A nanobody against the ribonuclease P protein of Salibacterium

The starting design was a 122-residue nanobody with no reliably predicted position on its target, the protein component of ribonuclease P from Salibacterium. All structures and outcomes here were computed rather than measured, and real binding may differ.

Target sequence: MKKAYRIKKNHEFSRIFEKGRSSANRQFVIYVMDNSRNDYYRTGLTVSRKMGNAVTRNRIKRLLREVLRDIDSQIEVGRDYIIIARKPVADMDYAQIKKSLKHVMNVAGVLRKRDNHK

Starting nanobody: QVQLQESGGGSVQAGGSLKLSCAASGRTSDIDAYGWFRQAPGQDREFVATIFIGDFIYYADSVKGRFTISRDNAKNTGYLQMNSLKPEDTAVYYCAARDLATGVPSGNSYYWGQGTQVTVSS

Computed backbone of the complex, before any changes:
């Protein structure tokens, strides 16, 4: 059983700064924390205030949730993720967002890899 | 490479206020996060506050309500406003920052300032 959860606020974010690792491309920053005690992953989605007004930010959050739902089976469990959408995302459609989000998650090493033996 | 310079430390009476600054310079892309840490003599460095890109803010319980972290991205500077200071706040305060690498894998690299002394007398 796989599903996304919201990361709780204060203590989780301070732990991310101290213990988390980050990866980025031009469109996204992703923070990754180990959570190996669980057989699921959790996500927090954040859209930069620099992206635009509330309507724009909510549209992007909706698209991100749709992309995450689409690729759910590819996402490594036992991890906590914070995904921050940067300003260029405001001009992107679903396909562009999916490609870029998968790219940054691959850079972070959190997508399932095809593994023939090892 | 990012270089950090703290300023604003000093001595103050209990109940007083100080504002620390952390100016980032060098090859500056976006700063992912600023953090403030402190270390009293004979103690481990402890977390004080952090502000992430997007203005998400977190405080240690010991300073919540008294300290305010902020950032000015146009000046590449992070700030820590410290109000209602207590003798137990006496420490060397360190700024840390995480650089945001673009177009390449980002490491978990912190840049640290050299620290600024804050002394709160009773």
């Amino acid at each position: 059983m796989k599903k996304a959860y919201r990361i709780k606020k204060n203590h989780e974010f301070s732990r991310i700064f101290e213990k988390g690792r980050s990866s980025a491309n031009r469109q996204f920053v992703i923070y990754v924390m180990d959570n190996s005690r669980n057989d699921y992953y959790r996500t927090g989605l954040t859209v930069s205030r620099k992206m635009g007004n509330a309507v724009t930010r909510n549209r992007i959050k909706r698209l991100l949730r749709e992309v995450l739902r689409d690729i759910d089976s590819q996402i490594e469990v036992g991890r906590d993720y914070i995904i921050i959408a940067r300003k260029p995302v405001a001009d992107m459609d679903y396909a562009q967002i999916k490609k870029s989000l998968k790219h940054v998650m691959n850079v972070a090493g959190v997508l399932r890899k095809r593994d023939n033996h090892k | 490479q990012v270089q950090l310079q703290e300023s604003g430390g000093g001595s103050v009476q209990a109940g007083g206020s100080l504002k620390l600054s952390c100016a980032a310079s060098g090859r500056t892309s976006d700063i992912d996060a600023y953090g403030w840490f402190r270390q009293a003599p004979g103690q481990d460095r402890e977390f004080v506050a952090t502000i992430f890109i997007g203005d998400f803010i977190y405080y240690a319980d010991s300073v919540k309500g008294r300290f305010t972290i902020s950032r000015d991205n146009a000046k590449n500077t992070g700030y820590l406003q410290m109000n209602s200071l207590k003798p137990e706040d006496t420490a060397v305060y360190y700024c840390a920052a995480r650089d945001l690498a673009t177009g390449v894998p980002s490491g978990n690299s912190y840049y640290w300032g050299q620290g600024t002394q804050v002394t709160v007398s009773s």

Residues are numbered sequentially along each chain, not by an antibody scheme. Each mutant was made from the best design so far, called the parent, and all substitutions were in the binder.

The first mutant, p.Asp32Thr+p.Ile53Val, removed a charge from CDR1 and shortened a hydrophobic side chain in CDR2. Neither original residue had dependable contacts. The mutant scored below the parent, and its equally uncertain placement offered no explanation.

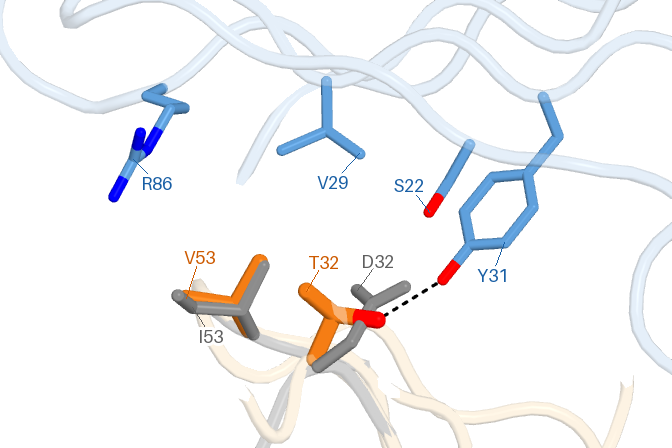
The p.Asp32Thr+p.Ile53Val sites near target Val29 and Tyr31, with the parent overlaid on the mutant, old side chains gray, new ones orange and target residues blue. These views use one predicted model apiece and draw its polar contacts as dashes; only those that persist from model to model count as bonds in the text.

In CDR3, p.Gly107Val+p.Asn108Pro replaced two flexible residues that had no established partners. The score was essentially unchanged. Valine and proline restrict a backbone, but any stiffening failed to settle the binder on the target.

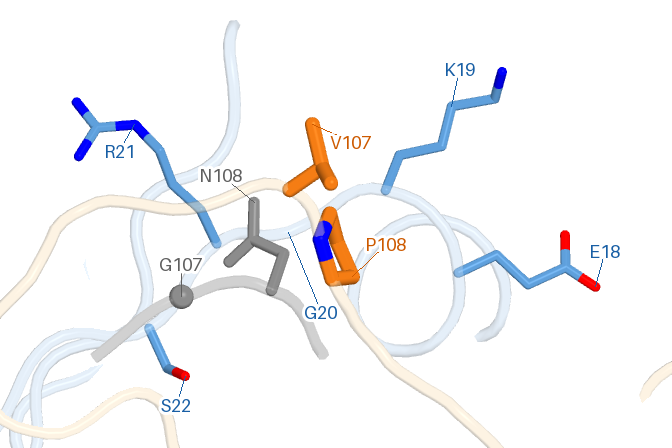
The p.Gly107Val+p.Asn108Pro sites beside target Glu18 through Ser22.

The substitution p.Pro105Ile exchanged a CDR3 proline of unknown contacts for a branched hydrophobic residue. This mutant scored level with the parent, and no definite binding mode emerged.

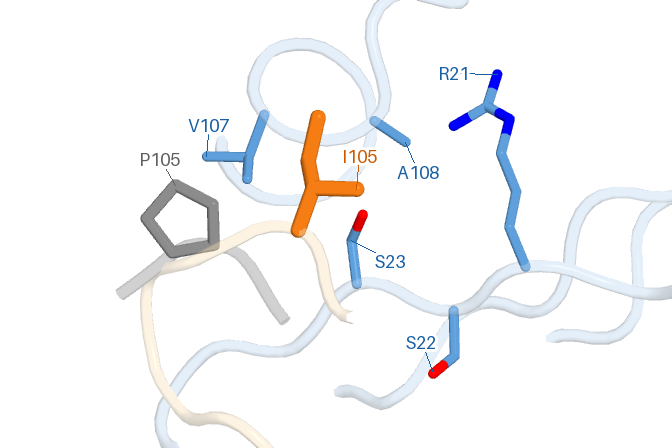
The p.Pro105Ile site with target Arg21, Ser22, Ser23 and Val107.

With p.Ala33Tyr+p.Tyr58Arg, CDR1 gained an aromatic ring and CDR2 traded one for a positive charge, both at sites without assigned contacts. The pair made little difference, and neither new side chain could be placed reliably.

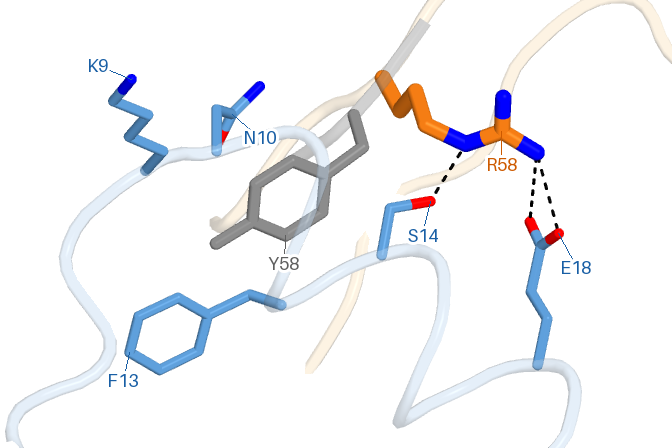
The p.Tyr58Arg site with target Asn10, Phe13 and Ser14.

Next, p.Ile57His put a polar ring in place of a CDR2 isoleucine whose surroundings were uncertain. Predicted binding stayed about the same. The histidine made no consistent contact with the target, which may be why it mattered little.

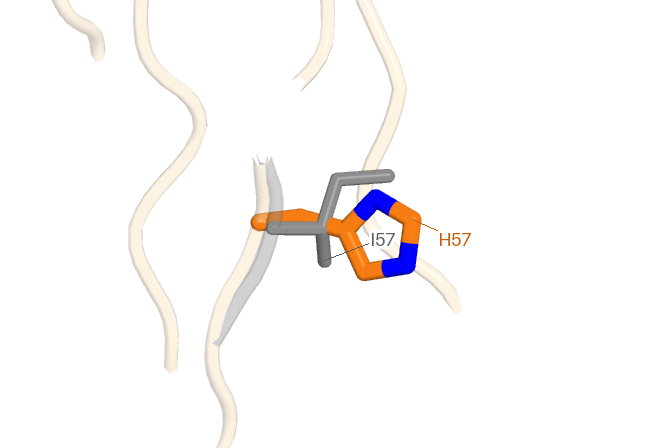
The p.Ile57His site, parent overlaid on mutant, with no target residue near enough to show.

Two CDR2 aromatics, also without defined partners, were removed in p.Phe56Val+p.Tyr58Asp. The result was comparable to the parent. With both complexes poorly defined, this said little about the value of either ring.

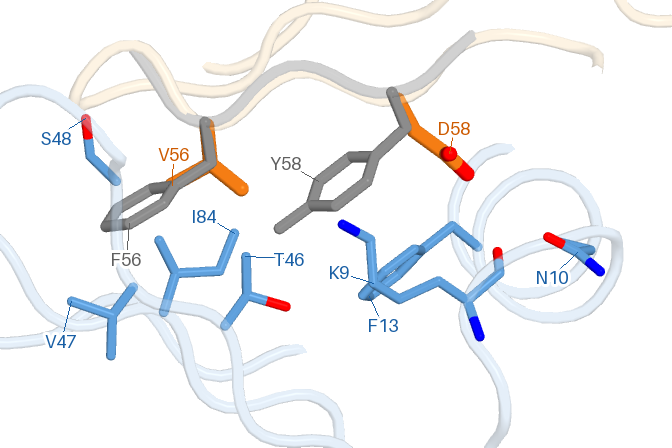
The p.Phe56Val+p.Tyr58Asp sites, parent overlaid on mutant, with target Asn10, Phe13 and Thr46.

The mutant p.Thr50Leu+p.Phe52Arg made one CDR2 position more hydrophobic and charged another, neither with known contacts. It was predicted to bind more weakly. No trustworthy arrangement showed which substitution was responsible.

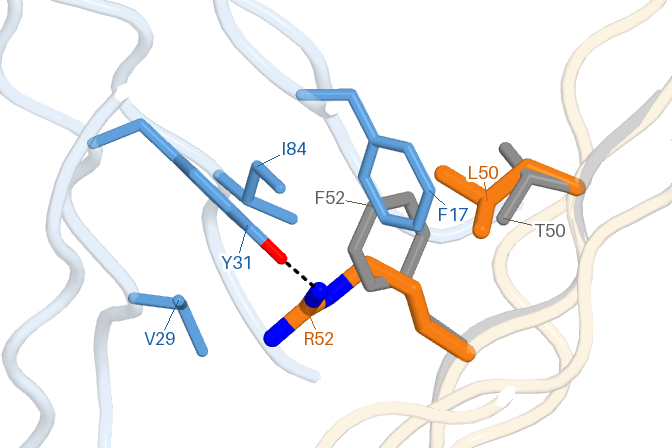
The p.Thr50Leu+p.Phe52Arg sites, parent overlaid on mutant, with target Phe17, Tyr31 and Ile84.

Then p.Asp32Thr was made alone, the aspartate's partners still unknown. It scored below the parent and remained unplaced. Simply removing this negative charge was evidently not enough to help.

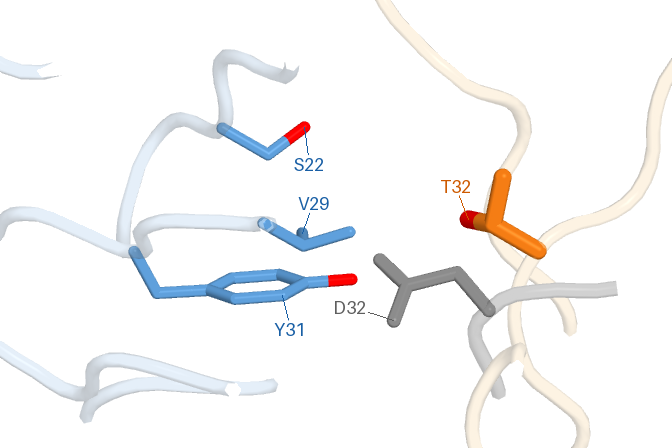
The p.Asp32Thr site with target Ser22, Val29 and Tyr31.

In p.Asn108Asp+p.Tyr110Trp, two CDR3 residues lacking firm contacts became an acid and a larger aromatic. Predicted binding weakened, for reasons the ill-defined complex did not reveal. The starting design remained the parent.

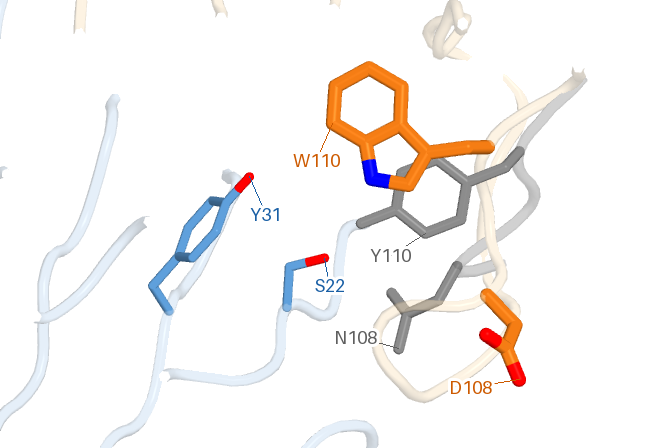
The p.Asn108Asp+p.Tyr110Trp sites, parent overlaid on mutant, with target Ser22 and Tyr31.

The pair p.Asp32Ser+p.Val104Arg put a small hydroxyl side chain in CDR1 and a long basic one in CDR3, again at sites without assigned partners. It scored above the parent and replaced it. The binder now had a defined position, with its Ser32 hydrogen-bonded to target Tyr31 and its Arg104 just grazing target Val107. Serine may have fitted where the branched threonine could not, although its effect was never separated from that of the arginine.

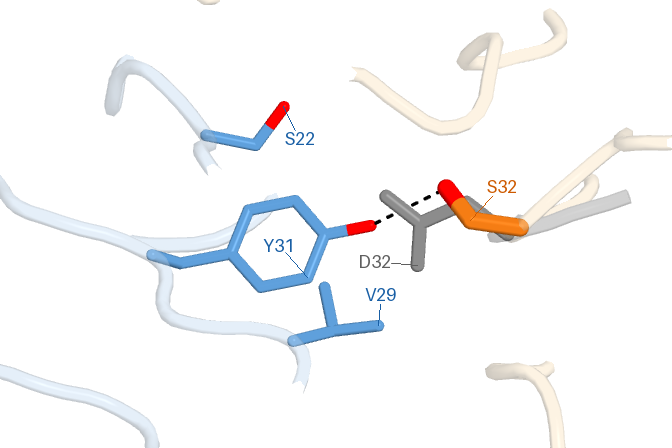
The p.Asp32Ser site with target Ser22, Val29 and Tyr31.

The substitution p.Gly54Glu added an acidic side chain where a CDR2 glycine had only brushed target Ser48. Tighter binding was predicted, and the glutamate was carried forward. It formed a hydrogen bond involving the backbone with target Ser48 and lay against target Arg86. Its greater reach and a charge complementary to the arginine probably both helped.

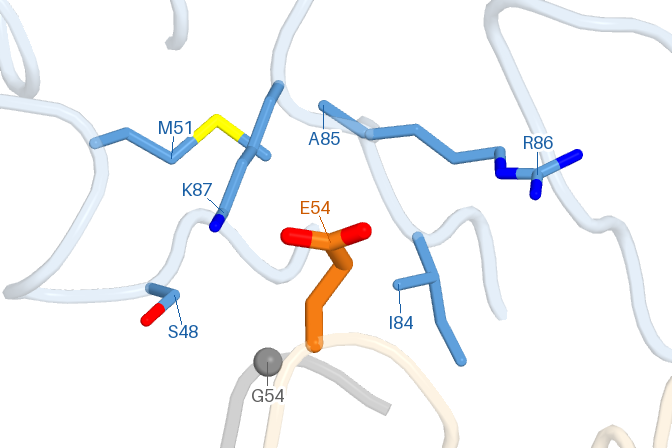
The p.Gly54Glu site with target Ser48, Ile84, Arg86 and Lys87.

In CDR3, p.Tyr110Ala removed a ring that had rested against target Glu18. This mutant scored above the parent and succeeded it. The alanine made only glancing contact with target Phe17 and Glu18, but binder Arg98 gained a hydrogen bond to the Glu18 backbone, and binder Ser106 settled against target Ser22. Less bulk may have let the loop seat more closely, a reading consistent with the earlier decline of the pair that put tryptophan here.

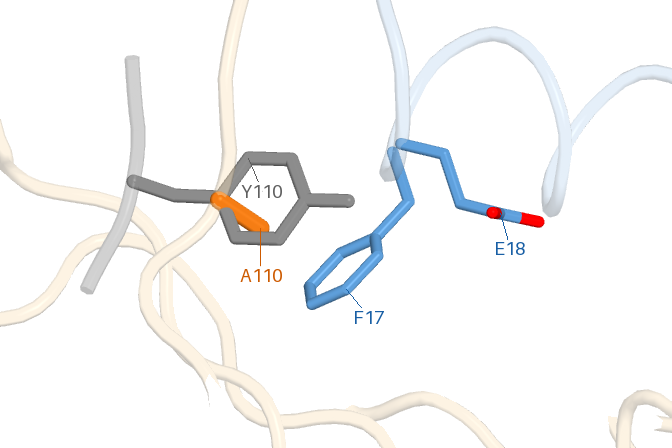
The p.Tyr110Ala site with target Phe17 and Glu18.

Binder Leu100, in CDR3, lay against target Ala24 and Val29 before p.Leu100Lys gave the position a charge. The score fell below the parent's, and leucine was retained. The lysine sat close to target Arg86, and the contacts just gained by binder Arg98 and Ser106 disappeared. Repulsion between like charges, together with the loss of a hydrophobic fit, probably disturbed the loop.

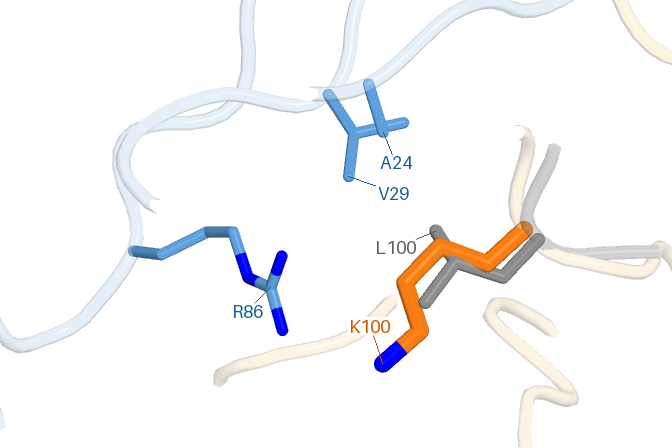
The p.Leu100Lys site with target Ala24, Val29 and Arg86.

The mutant p.Tyr59Phe+p.Ser106Leu removed two hydroxyl groups. In CDR2, Tyr59 had shared a backbone hydrogen bond with target Asn10. In CDR3, Ser106 had nestled against target Ser22, hydrogen-bonding through both backbone and side chain. The mutant scored far below the parent and was dropped. It no longer had a reliable position on the target. The leucine was the likelier cause, being bulkier than serine and unable to make its side-chain bonds, but neither substitution was tested alone.

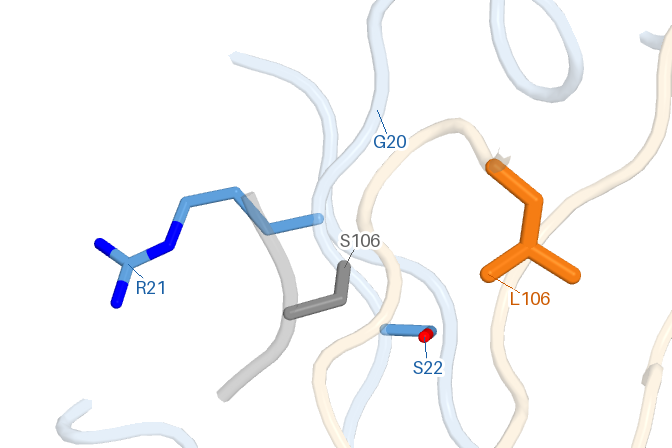
The p.Ser106Leu site, mutant overlaid on the parent's pose, with target Gly20, Arg21 and Ser22.

With p.Gly35Arg, a long basic side chain replaced a CDR1 glycine that had lightly touched target Phe17. Binding was predicted to be weaker, so the glycine stayed. The arginine formed a salt bridge with target Glu18, and binder Phe56 reached target Phe17. However, binder Ala33 and Phe37 lost their hold on that ring, and binder Ser32 lost its bond to target Tyr31. Making room for the arginine apparently cost more than the salt bridge returned.

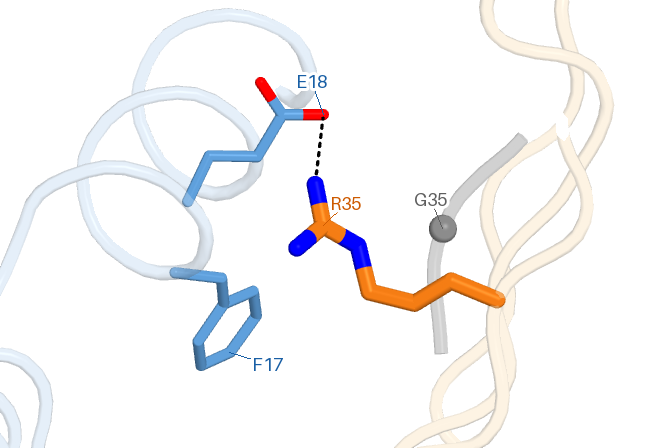
The p.Gly35Arg site with target Phe17 and Glu18.

The pair p.Tyr58Asn+p.Arg98Lys trimmed two interface residues. In CDR2, Tyr58 had rested on target Asn10 and Phe13. In CDR3, Arg98 had lain against target Phe17 and hydrogen-bonded to the backbone of Phe17, Glu18 and Gly20. The mutant scored far above the parent, and both substitutions were kept. Asn58 still touched Phe13, and Lys98 preserved the arginine's contacts except the bond to Glu18. Binder Ser32 added packing and a backbone hydrogen bond with target Tyr31, and framework Phe47 met target Asn10, while binder Leu100 left target Ala24. The smaller side chains may have allowed a closer overall fit, though the gain could not be assigned to either one.

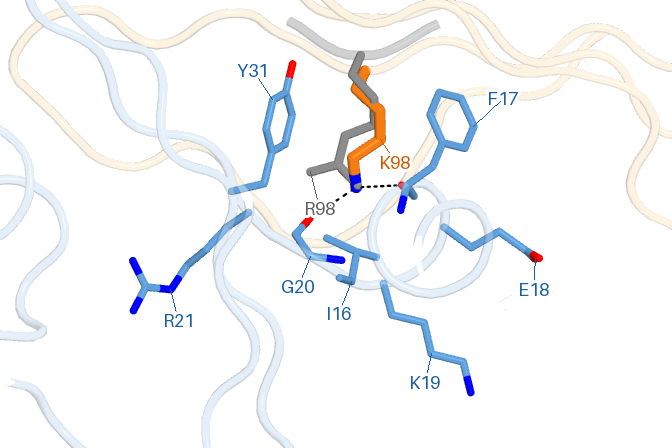
The p.Arg98Lys site with target Phe17, Glu18, Gly20 and Tyr31.

The best design overall was therefore p.Asp32Ser+p.Gly54Glu+p.Tyr58Asn+p.Arg98Lys+p.Val104Arg+p.Tyr110Ala. It scored far above the starting nanobody and had a confidently predicted interface.

Final nanobody: QVQLQESGGGSVQAGGSLKLSCAASGRTSDISAYGWFRQAPGQDREFVATIFIEDFINYADSVKGRFTISRDNAKNTGYLQMNSLKPEDTAVYYCAAKDLATGRPSGNSAYWGQGTQVTVSS

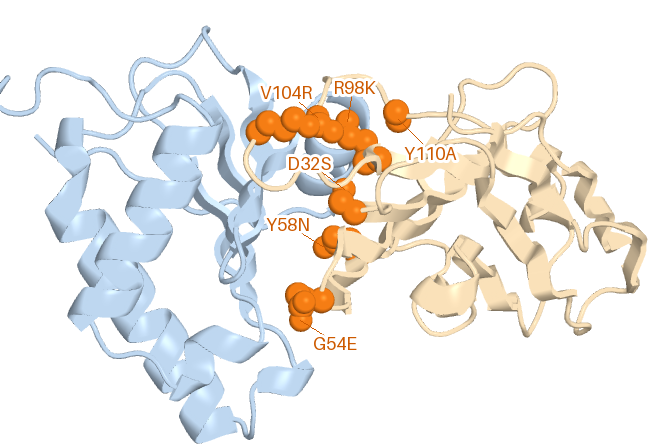
The whole final complex, with the target pale blue, the binder pale orange and side chains that differ from the start as orange spheres.

The predictions favored a binder that covered the target's hydrophobic face with nonpolar and aromatic groups. Target Phe17 was central, surrounded by binder Ala33, Phe37, Thr50, Phe52, Ala96 and Lys98. Binder Phe52 also met target Tyr31, Ile82 and Ile84, binder Phe56 covered target Phe13, Thr46 and Ile82, and binder Ile53 and Leu100 shared target Val29. Most of these roles were read from the modelled complex rather than tested singly.

Around this core, the favored design had matched polar groups. Binder Ser32 bonded to target Tyr31, and binder Lys98 to the backbone of target Phe17 and Gly20. An acid at binder position 54 formed a salt bridge with target Arg86, as framework Arg45 did with target Glu18. CDR3 fastened onto a target strand through backbone hydrogen bonds, with binder Ala101 and Gly103 engaging target Ala24, and binder Asp99 and Ser106 engaging target Ser22.

Modest size was often preferred in the binder: glycine at 35, alanine at 110 and, as a pair, asparagine at 58 with lysine at 98. The predictions argued against threonine at 32, a positive charge at 100 beside target Arg86, a salt bridge gained at the expense of packing around target Phe17, and probably a bulky hydrophobic replacement for the serine at 106.